Side-chain replacements in an antibody Fv against a histidine kinase domain

The target was a signal transduction histidine kinase dimerisation/phosphoacceptor domain-containing protein from the Bacteroidota/Chlorobiota group.

Target sequence: MDVQTASELKQALARVRGLLSRIHHDVNNPLSVLSGNVELLQELVSVLGMEEELREPLADMLEAVQGLGDSIDRLMVVRGMLSELESKVD

Starting Fv, with VH and VL each numbered sequentially: VH: EVQLVESGGGLVQPGGSLRLSCAASGFTFSSFLTHWVRQAPGKGLEWVASIDPDLEETSYADSVKGRFTISADTSKNTAYLQMNSLRAEDTAVYYCAREGYLRGSYGIVFYIEYWGQGTLVTVSS VL: DIQMTQSPSSLSASVGDRVTITCRASQSIGFLLAWYQQKPGSAPSLLIYSASNLQSGVPSRFSGSRSGTDFTLTISSLQPEDFATYYCQQTYSYGKYTFGQGTKVEIK

Predicted structure:
């Protein structure tokens, strides 16, 4: 692999790594807001007198948010793989 | 292991310029955001600027926009802060800092994890 | 930019006292709030991340909580080594991690 091709490949890998990190931030931040509000509502359930109505829906929402968080965290795993590939480009 | 070493501080007159450097070692420099954080004598921390070397994206505090430029040379594992049109209120210790990642309750989250020892910039007649 | 309003600016307390420091964000930031401790002559160190998670090695007398955009750092029983300045920081805005103005805790 010549020097110019290796340099272009490294720049492309760095750009993809940066986009993965940015997408992770952009999705994770609103997920944090959703999580915080679901937990607030869970604290208020007994005060609102709505345990029977709200416990299961709020638990389902929190589980969905956690699942999305786990899925988007996989972008950071992919980012690590790209960093490993970049080190092999020399 | 992870080290951040700032240099380039000193005494400068108002309206002058300085360039700070942050030499990084012990990690893949381009994989992390680098931040500059300053602290005026006896005052609190103020975030100043950051750079994402992978996206070539920069951010600045309103107090320094148009006067300061952050840059990076990934081949040297070094970030720079070019400070122009310096004012007395820019007098501070300037820390170079790297964000880190921690697993929180709802996934990976980012914080400033590593700090250099700082370099003093004094802007005085 | 997201503004972090921290109070009080300073406080004096005795060893064993319960100390509470608050921080308010200018918009919703979820749990993306950290607390730092800075001792004189040193760089800051992370105490709490994600509003309530203790960093490794931080004593259990420290705790953090959130209610909406209001965040609280609590020291349940103040010790002499807790003399320091404490800062909140939001990490919600990509690359723009603004700090509160700090709270100086002095031991009587």
């Amino acid at each position: 692999m010549d020097v110019q091709t290796a340099s272009e490949l490294k720049q492309a890998l760095a750009r993809v790594r940066g986009l993965l990190s940015r997408i992770h931030h952009d999705v994770n931040n609103p997920l944090s807001v959703l999580s915080g509000n679901v937990e607030l509502l869970q604290e208020l359930v007994s005060v609102l007198g709505m345990e029977e109505e709200l416990r299961e829906p709020l638990a389902d929402m929190l589980e969905a948010v956690q699942g999305l968080g786990d899925s988007i965290d996989r972008l950071m795993v992919v980012r690590g793989m790209l960093s490993e590939l970049e080190s092999k480009v020399d | 292991e992870v080290q951040l070493v700032e240099s380039g501080g000193g005494l400068v007159q108002p309206g002058g310029s300085l360039r700070l450097s942050c030499a990084a070692s012990g990690f893949t420099f381009s994989s992390f955001l680098t931040h500059w954080v300053r602290q005026a004598p006896g005052k609190g921390l103020e975030w100043v600027a950051s750079i994402d070397p992978d996206l070539e994206e920069t951010s600045y505090a309103d107090s320094v926009k148009g006067r300061f430029t952050i840059s990076a040379d990934t081949s040297k594992n070094t970030a720079y802060l070019q400070m122009n049109s310096l004012r007395a209120e820019d007098t501070a210790v300037y820390y170079c800092a790297r964000e880190g990642y921690l697993r929180g309750s709802y996934g990976i989250v980012f914080y400033i994890e590593y700090w250099g020892q700082g370099t003093l910039v004094t802007v005085s007649s | 930019d997201i503004q972090m309003t921290q109070s009080p600016s300073s406080l004096s307390a005795s060893v064993g006292d319960r100390v509470t420091i608050t921080c308010r964000a200018s918009q919703s930031i979820g749990f993306l709030l950290a607390w730092y401790q800075q001792k004189p002559g040193s760089a800051p160190s992370l105490l709490i991340y994600s509003a309530s998670n203790l960093q490794s090695g931080v004593p259990s007398r420290f705790s953090g909580s959130r209610s909406g955009t209001d965040f609280t750092l609590t020291i349940s029983s103040l010790q002499p080594e807790d003399f320091a300045t404490y800062y909140c920081q939001q990490t919600y805005s990509y690359g723009k991690y603004t700090f509160g103005q700090g709270t100086k805790v002095e031991i009587k």

All structures and binding outcomes described here were computed, not measured in experiments.

The first mutant combined three replacements: S to R at VH position 105, F to L at VL position 31, and L to S at VL position 32. VH S105 had made no lasting contact with the target. VL F31 had rested against target S35 and formed a backbone hydrogen bond to target S32, while VL L32 had lain against target N29 and S32. In summary, the set was a predicted improvement, and it became the template, the design on which further replacements were made.

VH R105 formed a salt bridge with target E39. VL L31 kept the backbone bond and leaned on target G36, while the small VL S32 only grazed the target. Elsewhere, VH Y106 reached target V65, but VH Y101 left target M76 and VH F110 left target H25. Smaller VL side chains may have let the Fv settle better against the helices, although no single replacement could be credited.

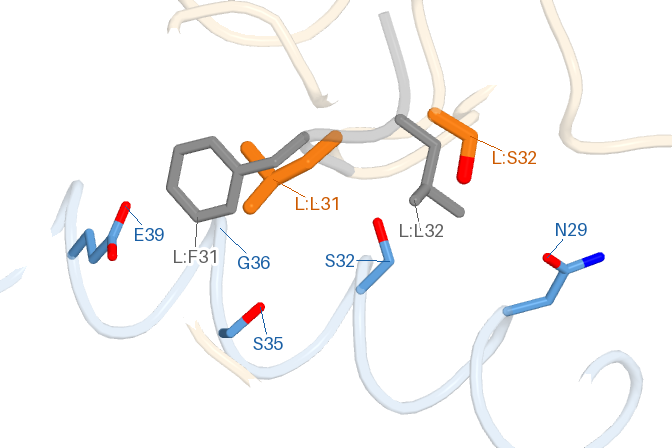
F to L at VL position 31 and L to S at VL position 32, with old side chains gray, new ones orange, and target N29, S32, S35, G36 and E39 blue. Here and below, any dashes link polar atoms that lie close in one sampled model; the text counts only contacts that most of the models share.

The second mutant carried Y to W at VL position 92, in CDR-L3. The tyrosine had lain against target N29 and bonded to it through the backbone. At a glance, the replacement seemed to help predicted binding, and this mutant became the template. VL W92 kept those contacts, reached target V33 and added a backbone hydrogen bond to target H25. VH I108 also gained a backbone bond to target H24, and VH F110 met target M76. The larger indole probably covered nonpolar surface around target V33 that the tyrosine had left open.

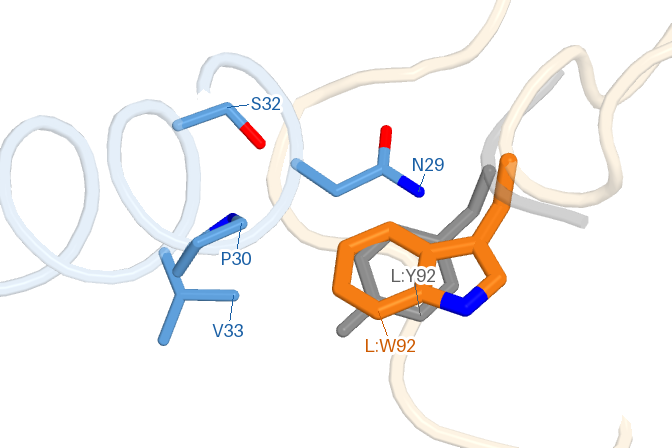
Y to W at VL position 92, beside target N29, P30, S32 and V33.

Next came I to R at VH position 108, in CDR-H3. The isoleucine had nestled against target D73 and M76, with backbone hydrogen bonds to target H24, N28 and D73. The replacement was worth noting because it greatly impaired predicted binding, and the template was kept. No reliable bound arrangement emerged, so new contacts could not be assigned. A long, charged side chain was presumably ill suited to the space beside the target's methionine, even with an aspartate nearby.

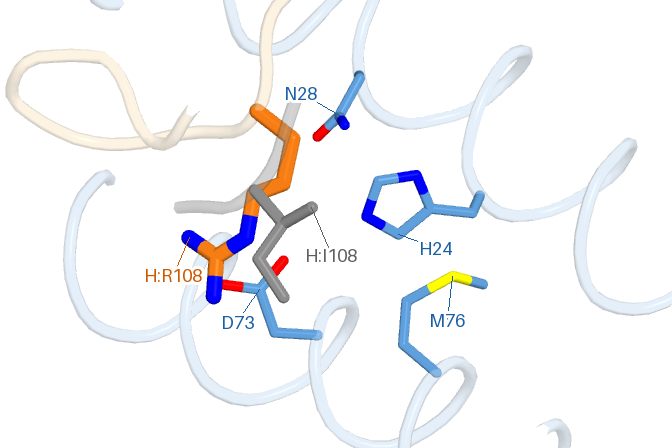
I to R at VH position 108, with the mutant laid onto the template's pose beside target H24, N28, D73 and M76.

The fourth mutant had W to Q at VL position 92. The tryptophan had covered target N29 and V33 and made backbone bonds to target H25 and N29. Modelling gave severely impaired binding, and the tryptophan stayed. This Fv could not be placed on the target with any certainty. Glutamine offers the same backbone groups as tyrosine and tryptophan, so the likely deficit was the broad aromatic face.

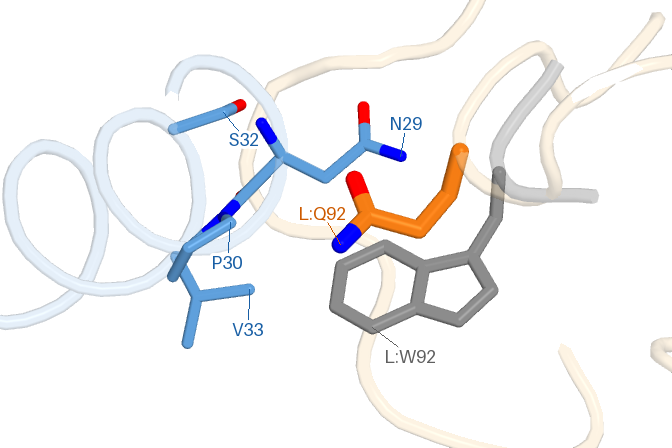
W to Q at VL position 92, with target N29, P30, S32 and V33.

The fifth mutant introduced D to P at VH position 54, in CDR-H2. The aspartate had formed a salt bridge with target R17 and touched target A14 and G18. The prediction amounted to a neutral change, and the template stood. Proline retained only the contact with target G18. VH E99 and F110 picked up contacts with target H25, while hydrogen bonds from VL R66 to target G36 and from VL W92 to target H25 disappeared. Either the salt bridge contributed little, or the new contacts and a stiffer loop made up for it.

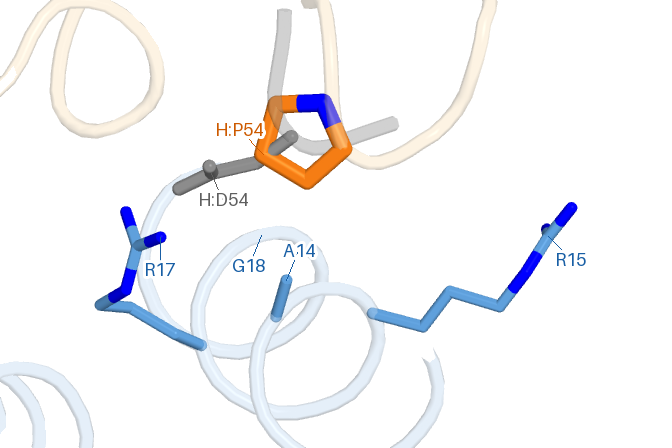
D to P at VH position 54, near target A14, R15, R17 and G18.

The sixth mutant had D to T at VH position 54, replacing the same aspartate next to target A14, R17 and G18. On a quick reading, this seemed to hurt modelled binding badly, and it was not retained. Threonine touched only target A14. VH S30 and S31 gained hydrogen bonds to target R17, but VH I108 drew away from target M76 and VH F110 from target H24. The missing salt bridge could not alone explain the result, since proline had lacked it too. The branched threonine may have shifted the Fv enough to loosen CDR-H3.

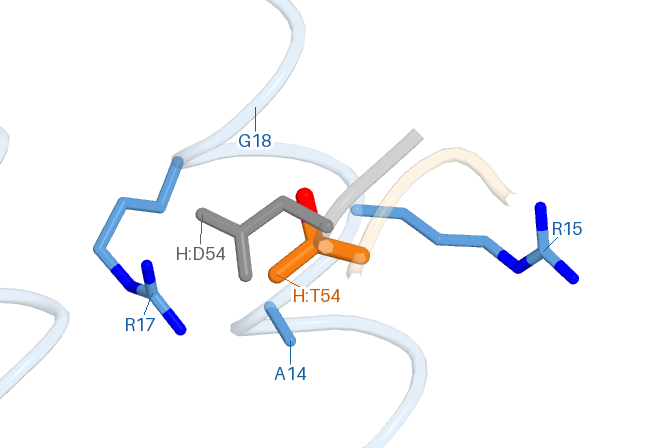
D to T at VH position 54, near target A14, R15, R17 and G18.

In the seventh mutant, I to L at VL position 29 altered a CDR-L1 residue that had only brushed target S32. The point of interest was that predicted binding hardly moved, and the template remained. Leucine made the same glancing contact, and the hydrogen bond from VL R66 to the backbone of target G36 was lost. Similar aliphatic side chains were probably interchangeable at so marginal a position.

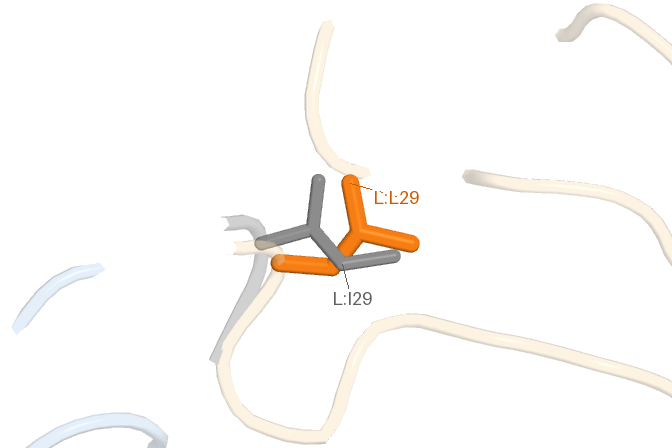
I to L at VL position 29, with no target residue close enough to be drawn.

The eighth mutant carried F to Y at VH position 110, whose ring had sat against target H24 and M76. The model returned greatly impaired binding, so phenylalanine was kept. Tyrosine formed a hydrogen bond to target H24 and rested on target H25, giving up target M76. Although VH R105 lay closer to target E39, hydrogen bonds from VH S30 to target R17 and from VH Y106 to target E39 were lost, as was the contact of VH D54 with target G18. The hydroxyl's need for a polar partner probably displaced the ring and disturbed the wider fit.

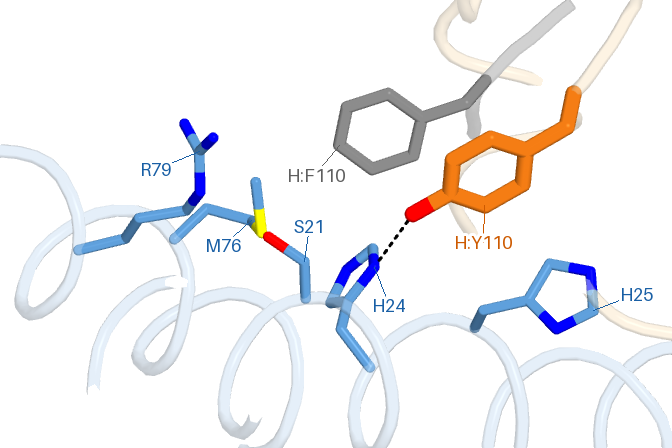
F to Y at VH position 110, among target S21, H24, H25, M76 and R79.

The ninth mutant had F to D at VH position 29, in CDR-H1, where the phenylalanine had not consistently touched the target. The computed result was an improvement, and this mutant became the template. VH D29 formed a salt bridge with target R79, and VH F32 settled against the same arginine. VH S30 lost its hydrogen bond to target R17, and VH S31 its backbone bond to target R79. The charges were complementary, but the gain could also have come from removing a bulky ring and letting the loop rearrange.

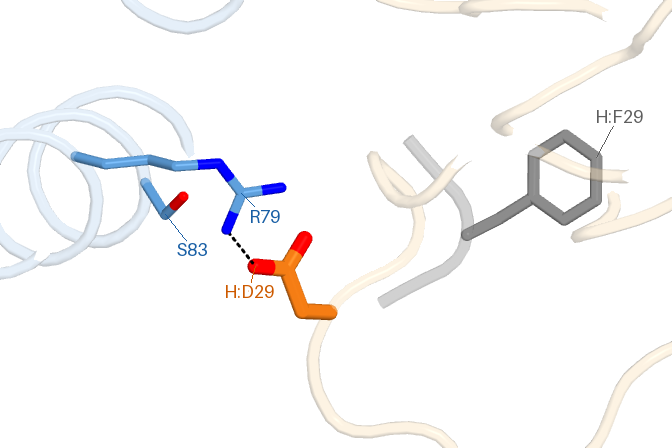
F to D at VH position 29, with the earlier binder laid onto the new pose beside target R79 and S83.

The tenth mutant applied I to R at VH position 108 to this newer template. Here the isoleucine had lain against target H24, D73 and M76, with backbone bonds to target H24, N28 and D73. In brief, the replacement seemed to hurt predicted binding, and it was dropped. Arginine stayed against target D73 without forming a salt bridge, lost the close fit with target H24 and M76, and gave up the backbone bond to target N28. It apparently sacrificed nonpolar contact and gained no charge pairing in return.

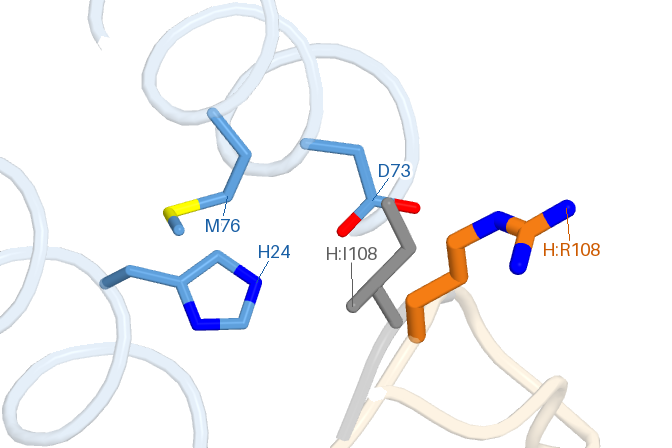
I to R at VH position 108, with target H24, D73 and M76.

The eleventh mutant had I to L at VH position 108, starting from those same contacts with target H24, N28, D73 and M76. It deserved a look because it left expected binding about where it was, and the template kept isoleucine. Leucine preserved the backbone bonds and still lay against target D73 and M76, though its side chain no longer rested on target H24. Together with the arginine mutants, this suggested that a medium-sized aliphatic group mattered more than its exact branching.

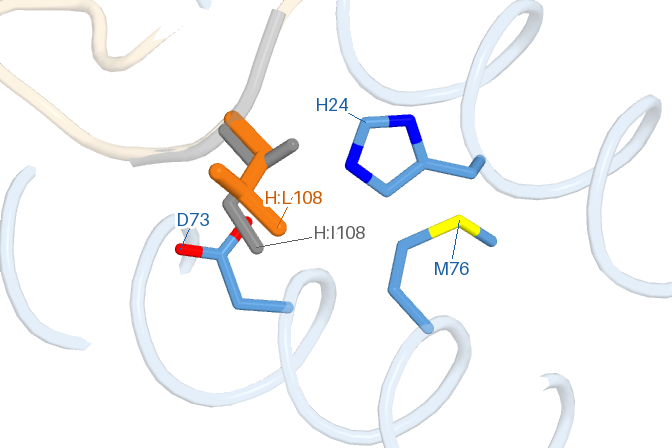
I to L at VH position 108, with target H24, D73 and M76.

The twelfth mutant introduced G to S at VH position 107, where glycine had only skimmed target D73. The calculation indicated improved binding, and this mutant became the template. Serine formed a hydrogen bond to target N28 and fitted against target G69, while neighbouring VH Y106 gained a backbone bond to target Q66. A glycine in a helix leaves a shallow hollow, and serine was probably small enough to occupy the one at target G69 while reaching a polar partner.

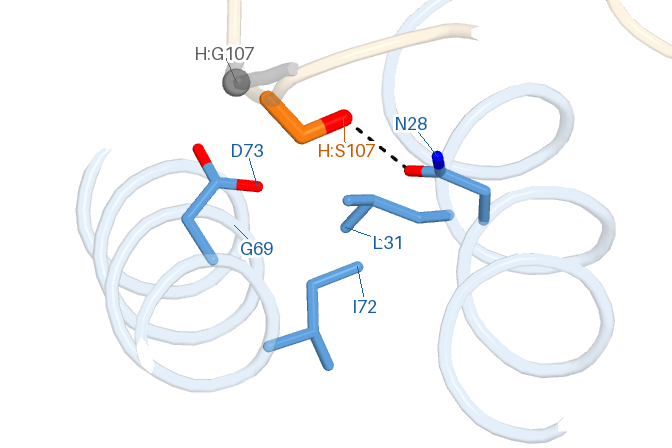
G to S at VH position 107, among target N28, L31, G69, I72 and D73.

The thirteenth mutant carried D to S at VH position 29, replacing the aspartate that had paired with target R79. Overall, this was a predicted neutral change, and the aspartate stayed. Serine made no persistent contact with the target, so the salt bridge appeared dispensable. The earlier gain at this position more likely reflected the departure of phenylalanine than the arrival of a charge.

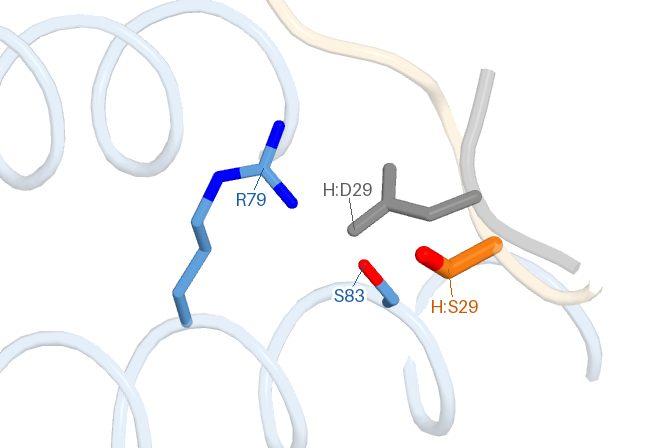
D to S at VH position 29, near target R79 and S83.

The fourteenth mutant had S to K at VH position 107. The serine had bonded to target N28 and sat against target G69. A short comparison suggested a large loss of predicted binding, and serine was retained. Lysine still touched target G69 but lacked the hydrogen bond, and VH Y106 lost both its close fit against target E39 and its backbone bond to target Q66. A site that accepted glycine and serine was probably too cramped for lysine, which then disturbed the adjacent tyrosine.

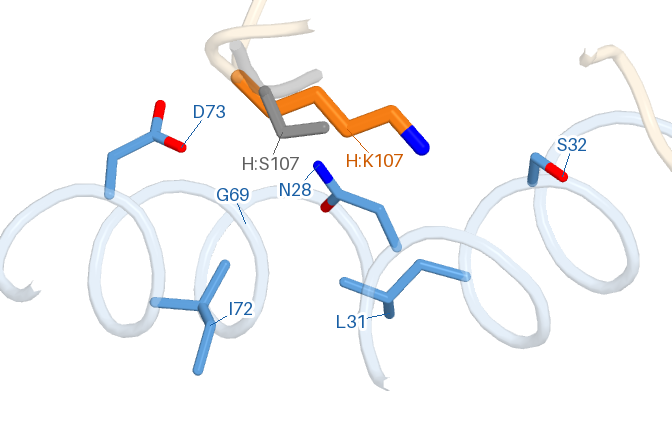
S to K at VH position 107, among target N28, L31, S32, G69, I72 and D73.

The fifteenth mutant had R to S at VH position 105, restoring the starting residue. The arginine had lain along target E39 and formed a salt bridge with it. The reversal was informative because modelled binding scarcely changed, and the template kept arginine. Serine did not engage the target, and VH Y106 lost its backbone bond to target Q66. The salt bridge probably added little, as is common for charge pairs exposed to water. This pointed toward the VL replacements as the source of the first mutant's gain, although they were never tested alone and the template had since changed.

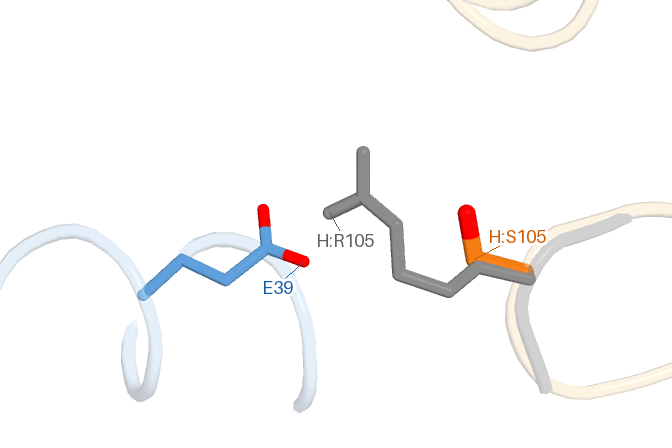
R to S at VH position 105, beside target E39.

The best design overall was the twelfth mutant, which had a confidently modelled interface and was predicted to bind far better than the starting Fv. In VH it carried F to D at position 29, S to R at position 105 and G to S at position 107. In VL it carried F to L at position 31, L to S at position 32 and Y to W at position 92.

Final sequence: VH: EVQLVESGGGLVQPGGSLRLSCAASGFTDSSFLTHWVRQAPGKGLEWVASIDPDLEETSYADSVKGRFTISADTSKNTAYLQMNSLRAEDTAVYYCAREGYLRGRYSIVFYIEYWGQGTLVTVSS VL: DIQMTQSPSSLSASVGDRVTITCRASQSIGLSLAWYQQKPGSAPSLLIYSASNLQSGVPSRFSGSRSGTDFTLTISSLQPEDFATYYCQQTWSYGKYTFGQGTKVEIK

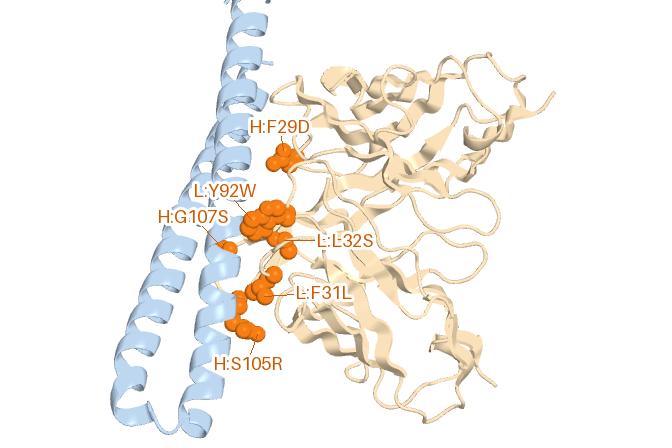
The whole final complex, with the target pale blue, the binder pale orange, and side chains that differ from the start as orange spheres.

The predictions favored a binder with CDR-H3 fitted closely to the target's helices. That meant a small hydrogen-bonding serine at VH 107 between target N28 and G69, isoleucine or leucine at VH 108 against target M76, and phenylalanine at VH 110 beside target H24 and M76. They also favored a large aromatic at VL 92, preferably tryptophan, over target N29 and V33, and a small polar residue at VH 29. The smaller side chains at VL 31 and 32 were favored only as part of a combination. VH L55, E57, R103 and Y106 and VL Y94 also lined the interface but were never varied.

The predictions disfavored long, positively charged side chains at VH 107 and 108, tyrosine at VH 110, glutamine at VL 92, and threonine at VH 54, where aspartate or proline served. Salt bridges from VH 29, 54 and 105 could each be lost with little predicted cost, so close fit appeared to matter more to this target than those charge pairs did.